Researcher: The target is an AMED_5909 family protein from Allokutzneria.

Target sequence: MRRRDGWAVAMRSRTLLEARETLLRLRPAPHARPSEWHTYHQQTVEVYAQVAEVDTDHRHEALYWVSHVRQKLADVEQRLPRQRR

Starting antibody Fv: VH: QVQLVESGGGVVRPGRSLRLSCAASGFTFSFNIMNWVRQAPGKGLEWVAYILHMSSDKYYRDSVKGRFTISRDDSKNTLYLQMNSLRTEDTAVYYCARIVFLESKRTGGTGMQLVWGLGTTVTVSS VL: DIVMTQSPLSLSVTPGEPASISCRSSQSLVNSSGNTYLDWYLQKPGHSPQLLIYLVSNRLSGVPDRFSGSGSGTEYTLKISRVEAEDVGVYYCMQDTHRPFTFGQGTKLEIK

Modelled complex:
């Protein structure tokens, strides 16, 4: 699946299982640059936030993953060059 | 130790505005989903709003949509509630609360613990 | 929104005696995956609410084993096998199976 198409598919996930399967296919290679991992985690947070709205049976689990991935995003941000805001 | 301390409550007339603050300490604020919950005098607890991320993914109870805005500043470890067009039914103690996730020991599912602040009182009256 | 109805609204108990608080929901709290997000909170005088029981029957770490929760469908119960002076306060059931999460009106427990 092409990455641009894959993110659109992931954002339309209707279940937690569907989202996790699509996100697995979109994972960067283990040695990918921190900027690629940063983008992946940013998008993944939004996918799980969206899933929490539509998969009511797994809303709690989806919110857990939002929080968990947010932590991973913060870890990767420490490896990026500092940027003034 | 107290992790969440609300402030900014007061007595105001209907139609006016207040901004509530919640100062957080003792945990990594930016990783946490944050809530406002209120308790009217002599009544039960009522969820108001929650926020997943700074400036994004905000959710409100229907009766406050368009009047209240939840926000957060992760650099200051502070949660906010901007309350506009206040009504007498908004009179309550307002608590901020963070979510802590819990494993089930007996069943599947992901428990969610609300960890509450001290509360701040808002009174809307003529 | 899901309405949570508690009974009794007030309860006066002799120390060492049992107490029981019921909570009824306007809809089933069991989701299609079989999970039931029904919790019990205690608000002690002068304090904010504290979680006691989550997912119907799981005690939060540090909660004494004299507290137990049970129920299914639309009916749930919190039991205290032997009430102690420190148990005074207002007990709330809360559901989070259905958005938004909602609370019962509270049950005030007092010592005789």

Modeller: All structures and outcomes here are computed predictions, not measurements, and real binding may differ.

Researcher: Numbering each chain sequentially, with H: and L: for the antibody and no prefix for the target, what does H:F101I in CDR-H3 do?

Modeller: It is predicted to destabilize the complex severely. H:Phe101 rests against Leu63, Tyr64 and Ser67 on a target helix, whereas with isoleucine the antibody cannot be placed reliably. A smaller, branched side chain probably cannot cover this surface as the flat ring does. The starting design remains the baseline.

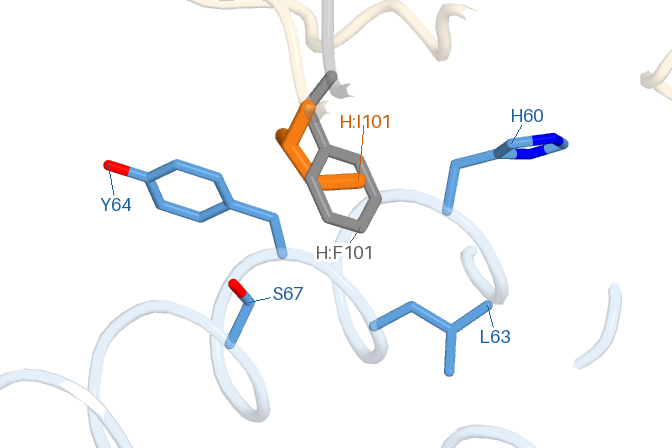
H:F101I, with the old side chain in gray, the new in orange, and target His60, Leu63, Tyr64 and Ser67 in blue. Here and below, any dashes link polar atoms that lie close in one sampled model; some don't hold up in repeat predictions, and the text doesn't count them.

Researcher: What about H:Y59F in CDR-H2?

Modeller: It is predicted to be harmless, without benefit, and is not kept. Removing the hydroxyl loses a hydrogen bond to Glu53, but the ring still touches that residue, so the bond seems to contribute little.

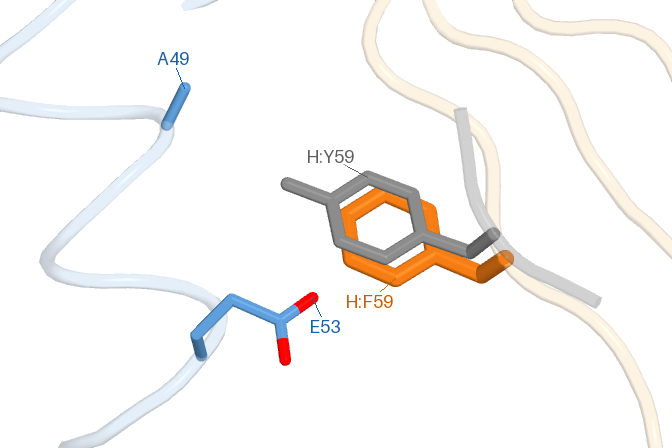
H:Y59F beside target Ala49 and Glu53.

Researcher: How does H:F31D in CDR-H1 fare?

Modeller: It matches the baseline in silico and is set aside. H:Phe31 contacts Gln71 and Ala74, and its backbone hydrogen-bonds to Ser67. Aspartate retains only the Gln71 contact, suggesting that the large ring brings little net benefit.

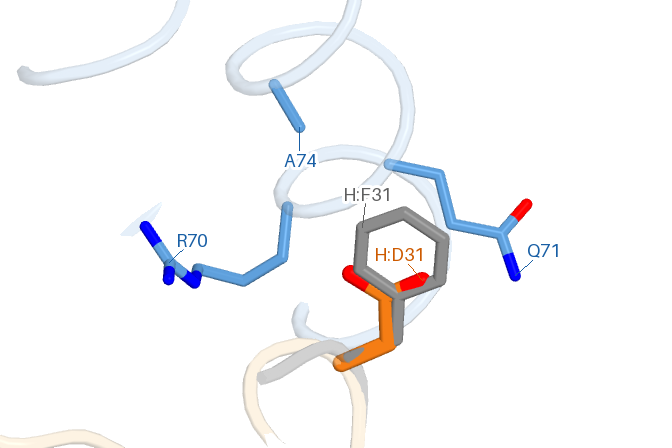
H:F31D with target Arg70, Gln71 and Ala74.

Researcher: And H:F31A at the same position?

Modeller: That is computed to be highly favorable and becomes the baseline. Alanine gives up Ala74 but keeps the backbone bond to Ser67 and sits against Arg70 and Gln71. Nearby, H:Thr28 now touches and hydrogen-bonds to Gln71. A small, uncharged side chain may let the loop settle against the helix. This apparently outweighs H:Arg72 approaching the similarly charged Arg70 and H:Thr110 losing its backbone bond to His60.

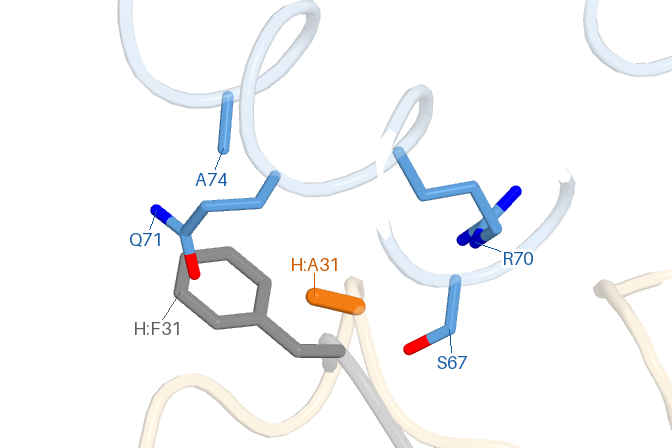
H:F31A among target Ser67, Arg70, Gln71 and Ala74.

Researcher: What happens with H:L52M in CDR-H2?

Modeller: The variant is expected to be a weaker binder, so leucine stays. H:Leu52 makes hydrophobic contact with Ala49 and Leu63, while methionine finds no lasting partner. The antibody shifts, and H:Tyr59 loses its hold on Glu53. Branched leucine probably fits this patch better than a longer, more flexible chain.

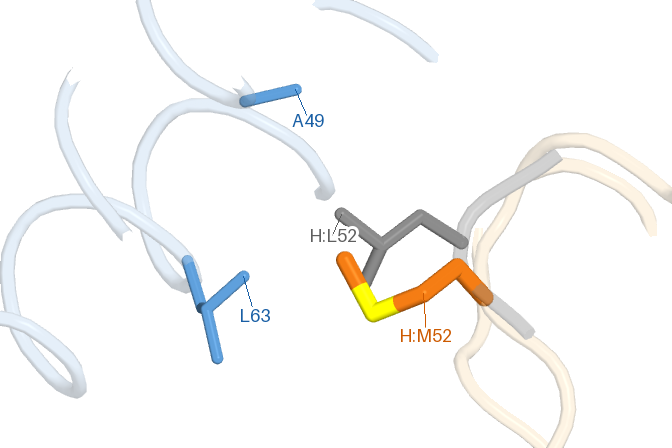
H:L52M with target Ala49 and Leu63.

Researcher: How about H:T28Y in CDR-H1?

Modeller: It underperforms in silico and is dropped. Tyrosine still touches Gln71 but lacks threonine's hydrogen bond to it, plausibly because its hydroxyl sits much farther from the backbone.

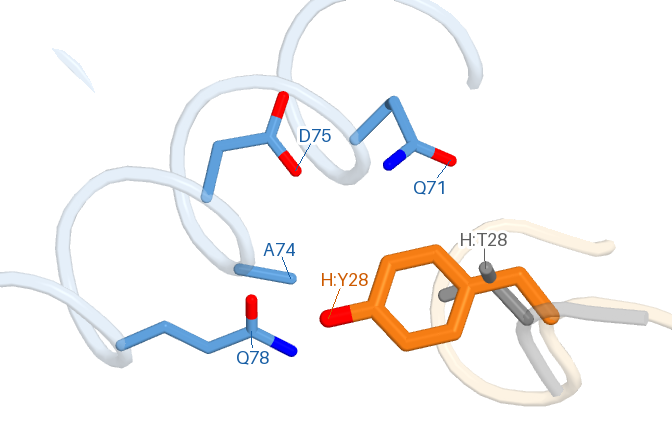
H:T28Y shown with target Gln71, Ala74, Asp75 and Gln78.

Researcher: What does H:H53P do in CDR-H2?

Modeller: It is predicted to stabilize the complex and joins H:F31A in the baseline. Histidine contacts only Arg70, whereas proline also meets Val66, and neighboring H:Met54 reaches Val45. H:Arg72 is no longer close to Arg70, though L:Asp96 loses its packing against His60. Proline's compact, rigid ring may shape the loop to suit these nonpolar helix surfaces.

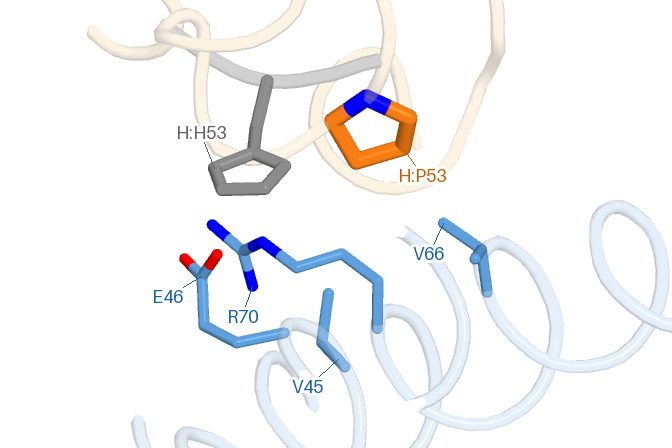
H:H53P among target Val45, Glu46, Val66 and Arg70.

Researcher: And H:T110I in CDR-H3?

Modeller: The replacement is computed to be neutral, so threonine remains. Both side chains lie against His60 and Glu61. Isoleucine adds Tyr64 but forfeits the side-chain and backbone hydrogen bonds to Glu61, and L:Tyr37 also loses its bond there. Extra nonpolar contact may offset the lost polar interactions.

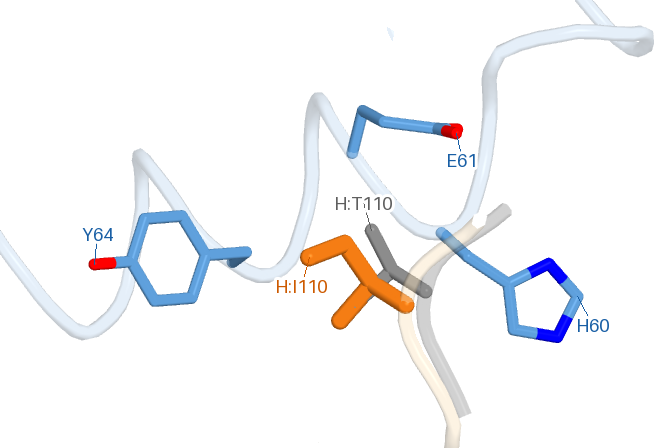
H:T110I beside target His60, Glu61 and Tyr64.

Researcher: Back in CDR-H1, what of H:A31S?

Modeller: It performs about like the baseline in silico, and alanine stays. Serine preserves the contacts with Ser67, Arg70 and Gln71 and adds a hydrogen bond to Gln71. Being small and uncharged seems to matter more here than offering a hydroxyl.

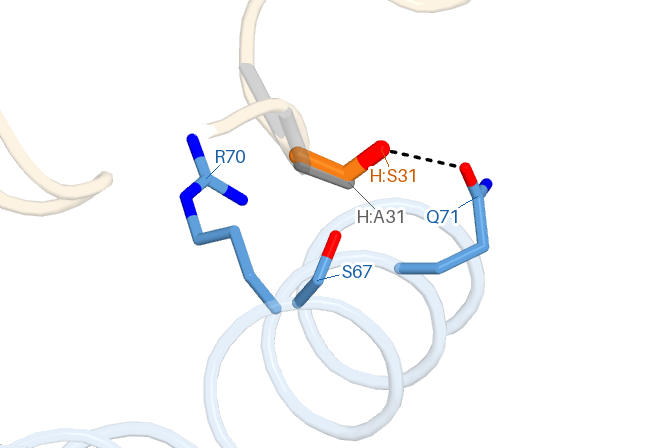
H:A31S with target Ser67, Arg70 and Gln71.

Researcher: How does H:Y59W in CDR-H2 compare?

Modeller: Binding is expected to be about as strong, and the baseline stands. Tryptophan loses tyrosine's interactions with Glu53 and makes no consistent target contact, while L:Asp96 loses its salt bridge and backbone bond to Arg59. As with phenylalanine, the result suggests that this position carries little of the interface.

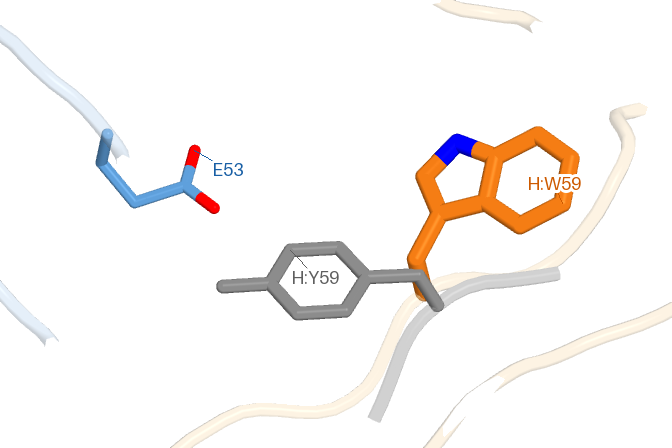
H:Y59W shown with target Glu53.

Researcher: What about L:T97R in CDR-L3?

Modeller: This variant outperforms the baseline in silico and takes its place. Threonine only grazes Arg59 in a target loop. Arginine forms a salt bridge with Asp57, hydrogen-bonds to the backbone of Thr56, and bonds through its own backbone to Arg59. Elsewhere, H:Met54 reaches Gln42 and H:Thr110 regains its backbone bond to His60.

Arginine's reach and positive charge probably suit Asp57 well enough to cover the costs: it lies near positive Arg59, L:Asp96 loses its bonds to Arg59, and L:Tyr37 loses its bond to Glu61.

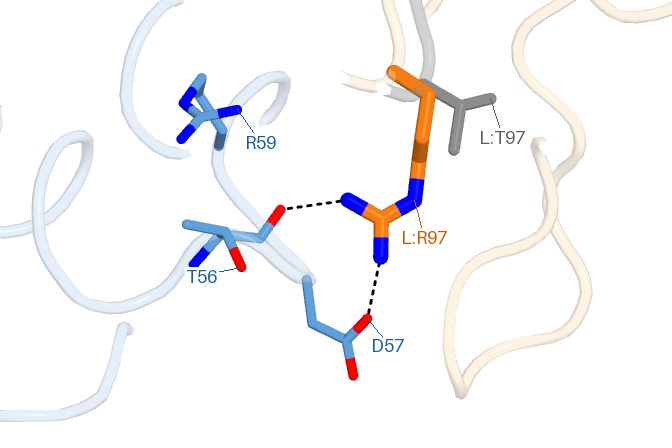
L:T97R beside target Thr56, Asp57 and Arg59.

Researcher: What follows from L:Y37F in CDR-L1?

Modeller: It is predicted to be harmless, but gains nothing and is not adopted. Either ring leans on His60, and the tyrosine no longer bonds to Glu61 in this baseline, which may make its hydroxyl dispensable. H:Thr110 loses a hydrogen bond to Glu61 without evident cost.

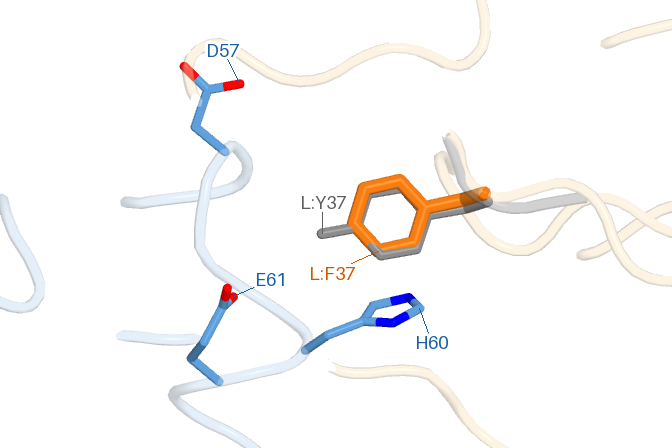
L:Y37F with target Asp57, His60 and Glu61.

Researcher: And H:F101R in CDR-H3?

Modeller: That is computed to be highly unfavorable, so phenylalanine stays. Arginine keeps contact with Tyr64 but loses Leu63 and Ser67. Hydrogen bonds also disappear from H:Thr110 to His60 and Glu61, and from L:Arg97 to Arg59. Together with isoleucine, this suggests that neither length nor hydrophobicity alone substitutes for the aromatic ring.

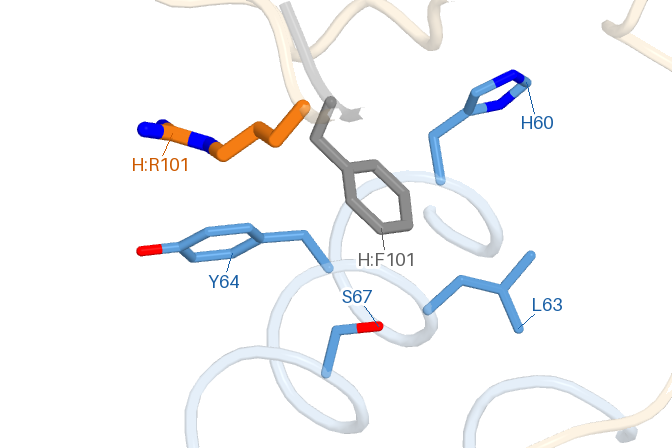
H:F101R among target His60, Leu63, Tyr64 and Ser67.

Researcher: What is the effect of L:D96T in CDR-L3?

Modeller: Predicted stability is essentially unchanged, and aspartate is retained. Threonine keeps the backbone and side-chain hydrogen bonds to His60, though not the packing. L:Arg97 loses its backbone bond to Arg59, while gains include a bond from L:Ser33 to His58. The negative charge appears unnecessary here.

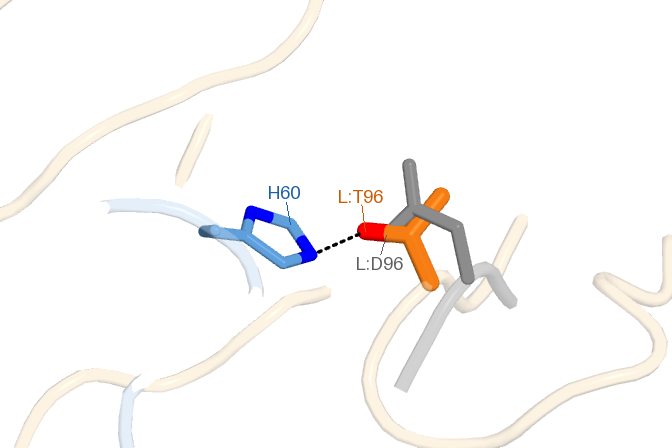
L:D96T beside target His60.

Researcher: How does H:P53W in CDR-H2 turn out?

Modeller: It is predicted to be harmful and is discarded. Tryptophan keeps Arg70 and trades Val66 for Val45, Glu46 and Ala49, while H:Asp74 gains a salt bridge with Arg70. However, H:Met54 loses Gln42, Val45 and Arg70. The bulky ring seems to gain its contacts by displacing a useful neighbor.

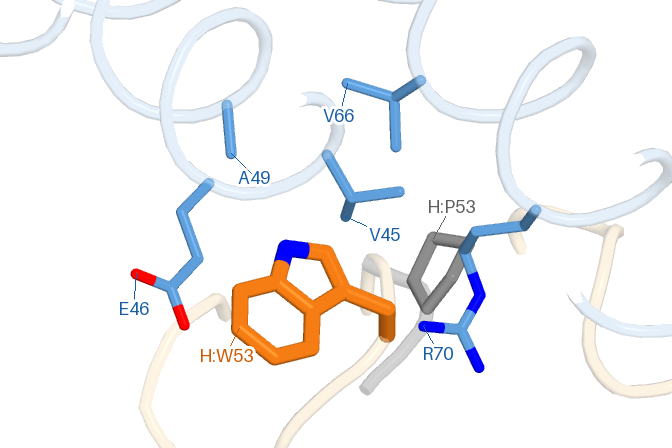
H:P53W among target Val45, Glu46, Ala49, Val66 and Arg70.

Researcher: What about L:S32N in CDR-L1?

Modeller: It is computed to be neutral, so serine stays. Both residues hydrogen-bond to Asp57 through backbone and side chain. Asparagine also rests against Asp57, but L:Asp96 loses a hydrogen bond to His60, and these changes may cancel.

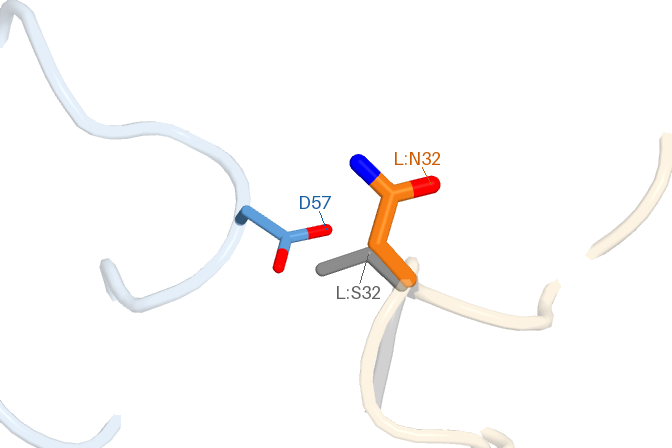
L:S32N with target Asp57.

Researcher: Which design is best overall?

Modeller: The variant carrying H:F31A/H:H53P/L:T97R, which is expected to be a much stronger binder than the start.

Its sequence: VH: QVQLVESGGGVVRPGRSLRLSCAASGFTFSANIMNWVRQAPGKGLEWVAYILPMSSDKYYRDSVKGRFTISRDDSKNTLYLQMNSLRTEDTAVYYCARIVFLESKRTGGTGMQLVWGLGTTVTVSS VL: DIVMTQSPLSLSVTPGEPASISCRSSQSLVNSSGNTYLDWYLQKPGHSPQLLIYLVSNRLSGVPDRFSGSGSGTEYTLKISRVEAEDVGVYYCMQDRHRPFTFGQGTKLEIK

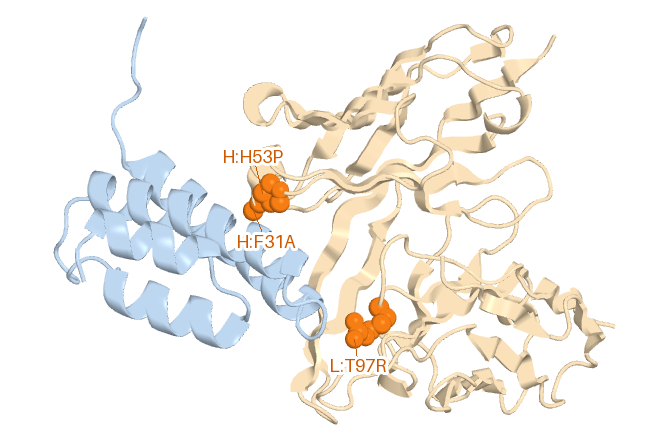
The whole final complex, with the target pale blue, the binder pale orange, and the side chains from H:F31A/H:H53P/L:T97R as orange spheres.

Researcher: What does this target want from a binder?

Modeller: The predictions favor hydrophobic cover around Leu63, with aromatic H:Phe101 extending to Tyr64 and Ser67, and branched H:Leu52 to Ala49. Near Arg70 and Gln71, they favor a small, uncharged residue such as H:Ala31 or H:Ser31, alongside the short hydrogen-bonding side chain of H:Thr28. Compact H:Pro53 suits Val66 and appears to leave room for H:Met54, while long, positive L:Arg97 suits the loop at Thr56 and Asp57.

H:Tyr59, H:Thr110, L:Ser32, L:Tyr37 and L:Asp96 tolerate the replacements considered, without predicted gain. The predictions argue against exchanging H:Phe101 for isoleucine or arginine, exchanging H:Leu52 for methionine, or putting bulky aromatic rings in place of H:Thr28, H:Ala31 or H:Pro53.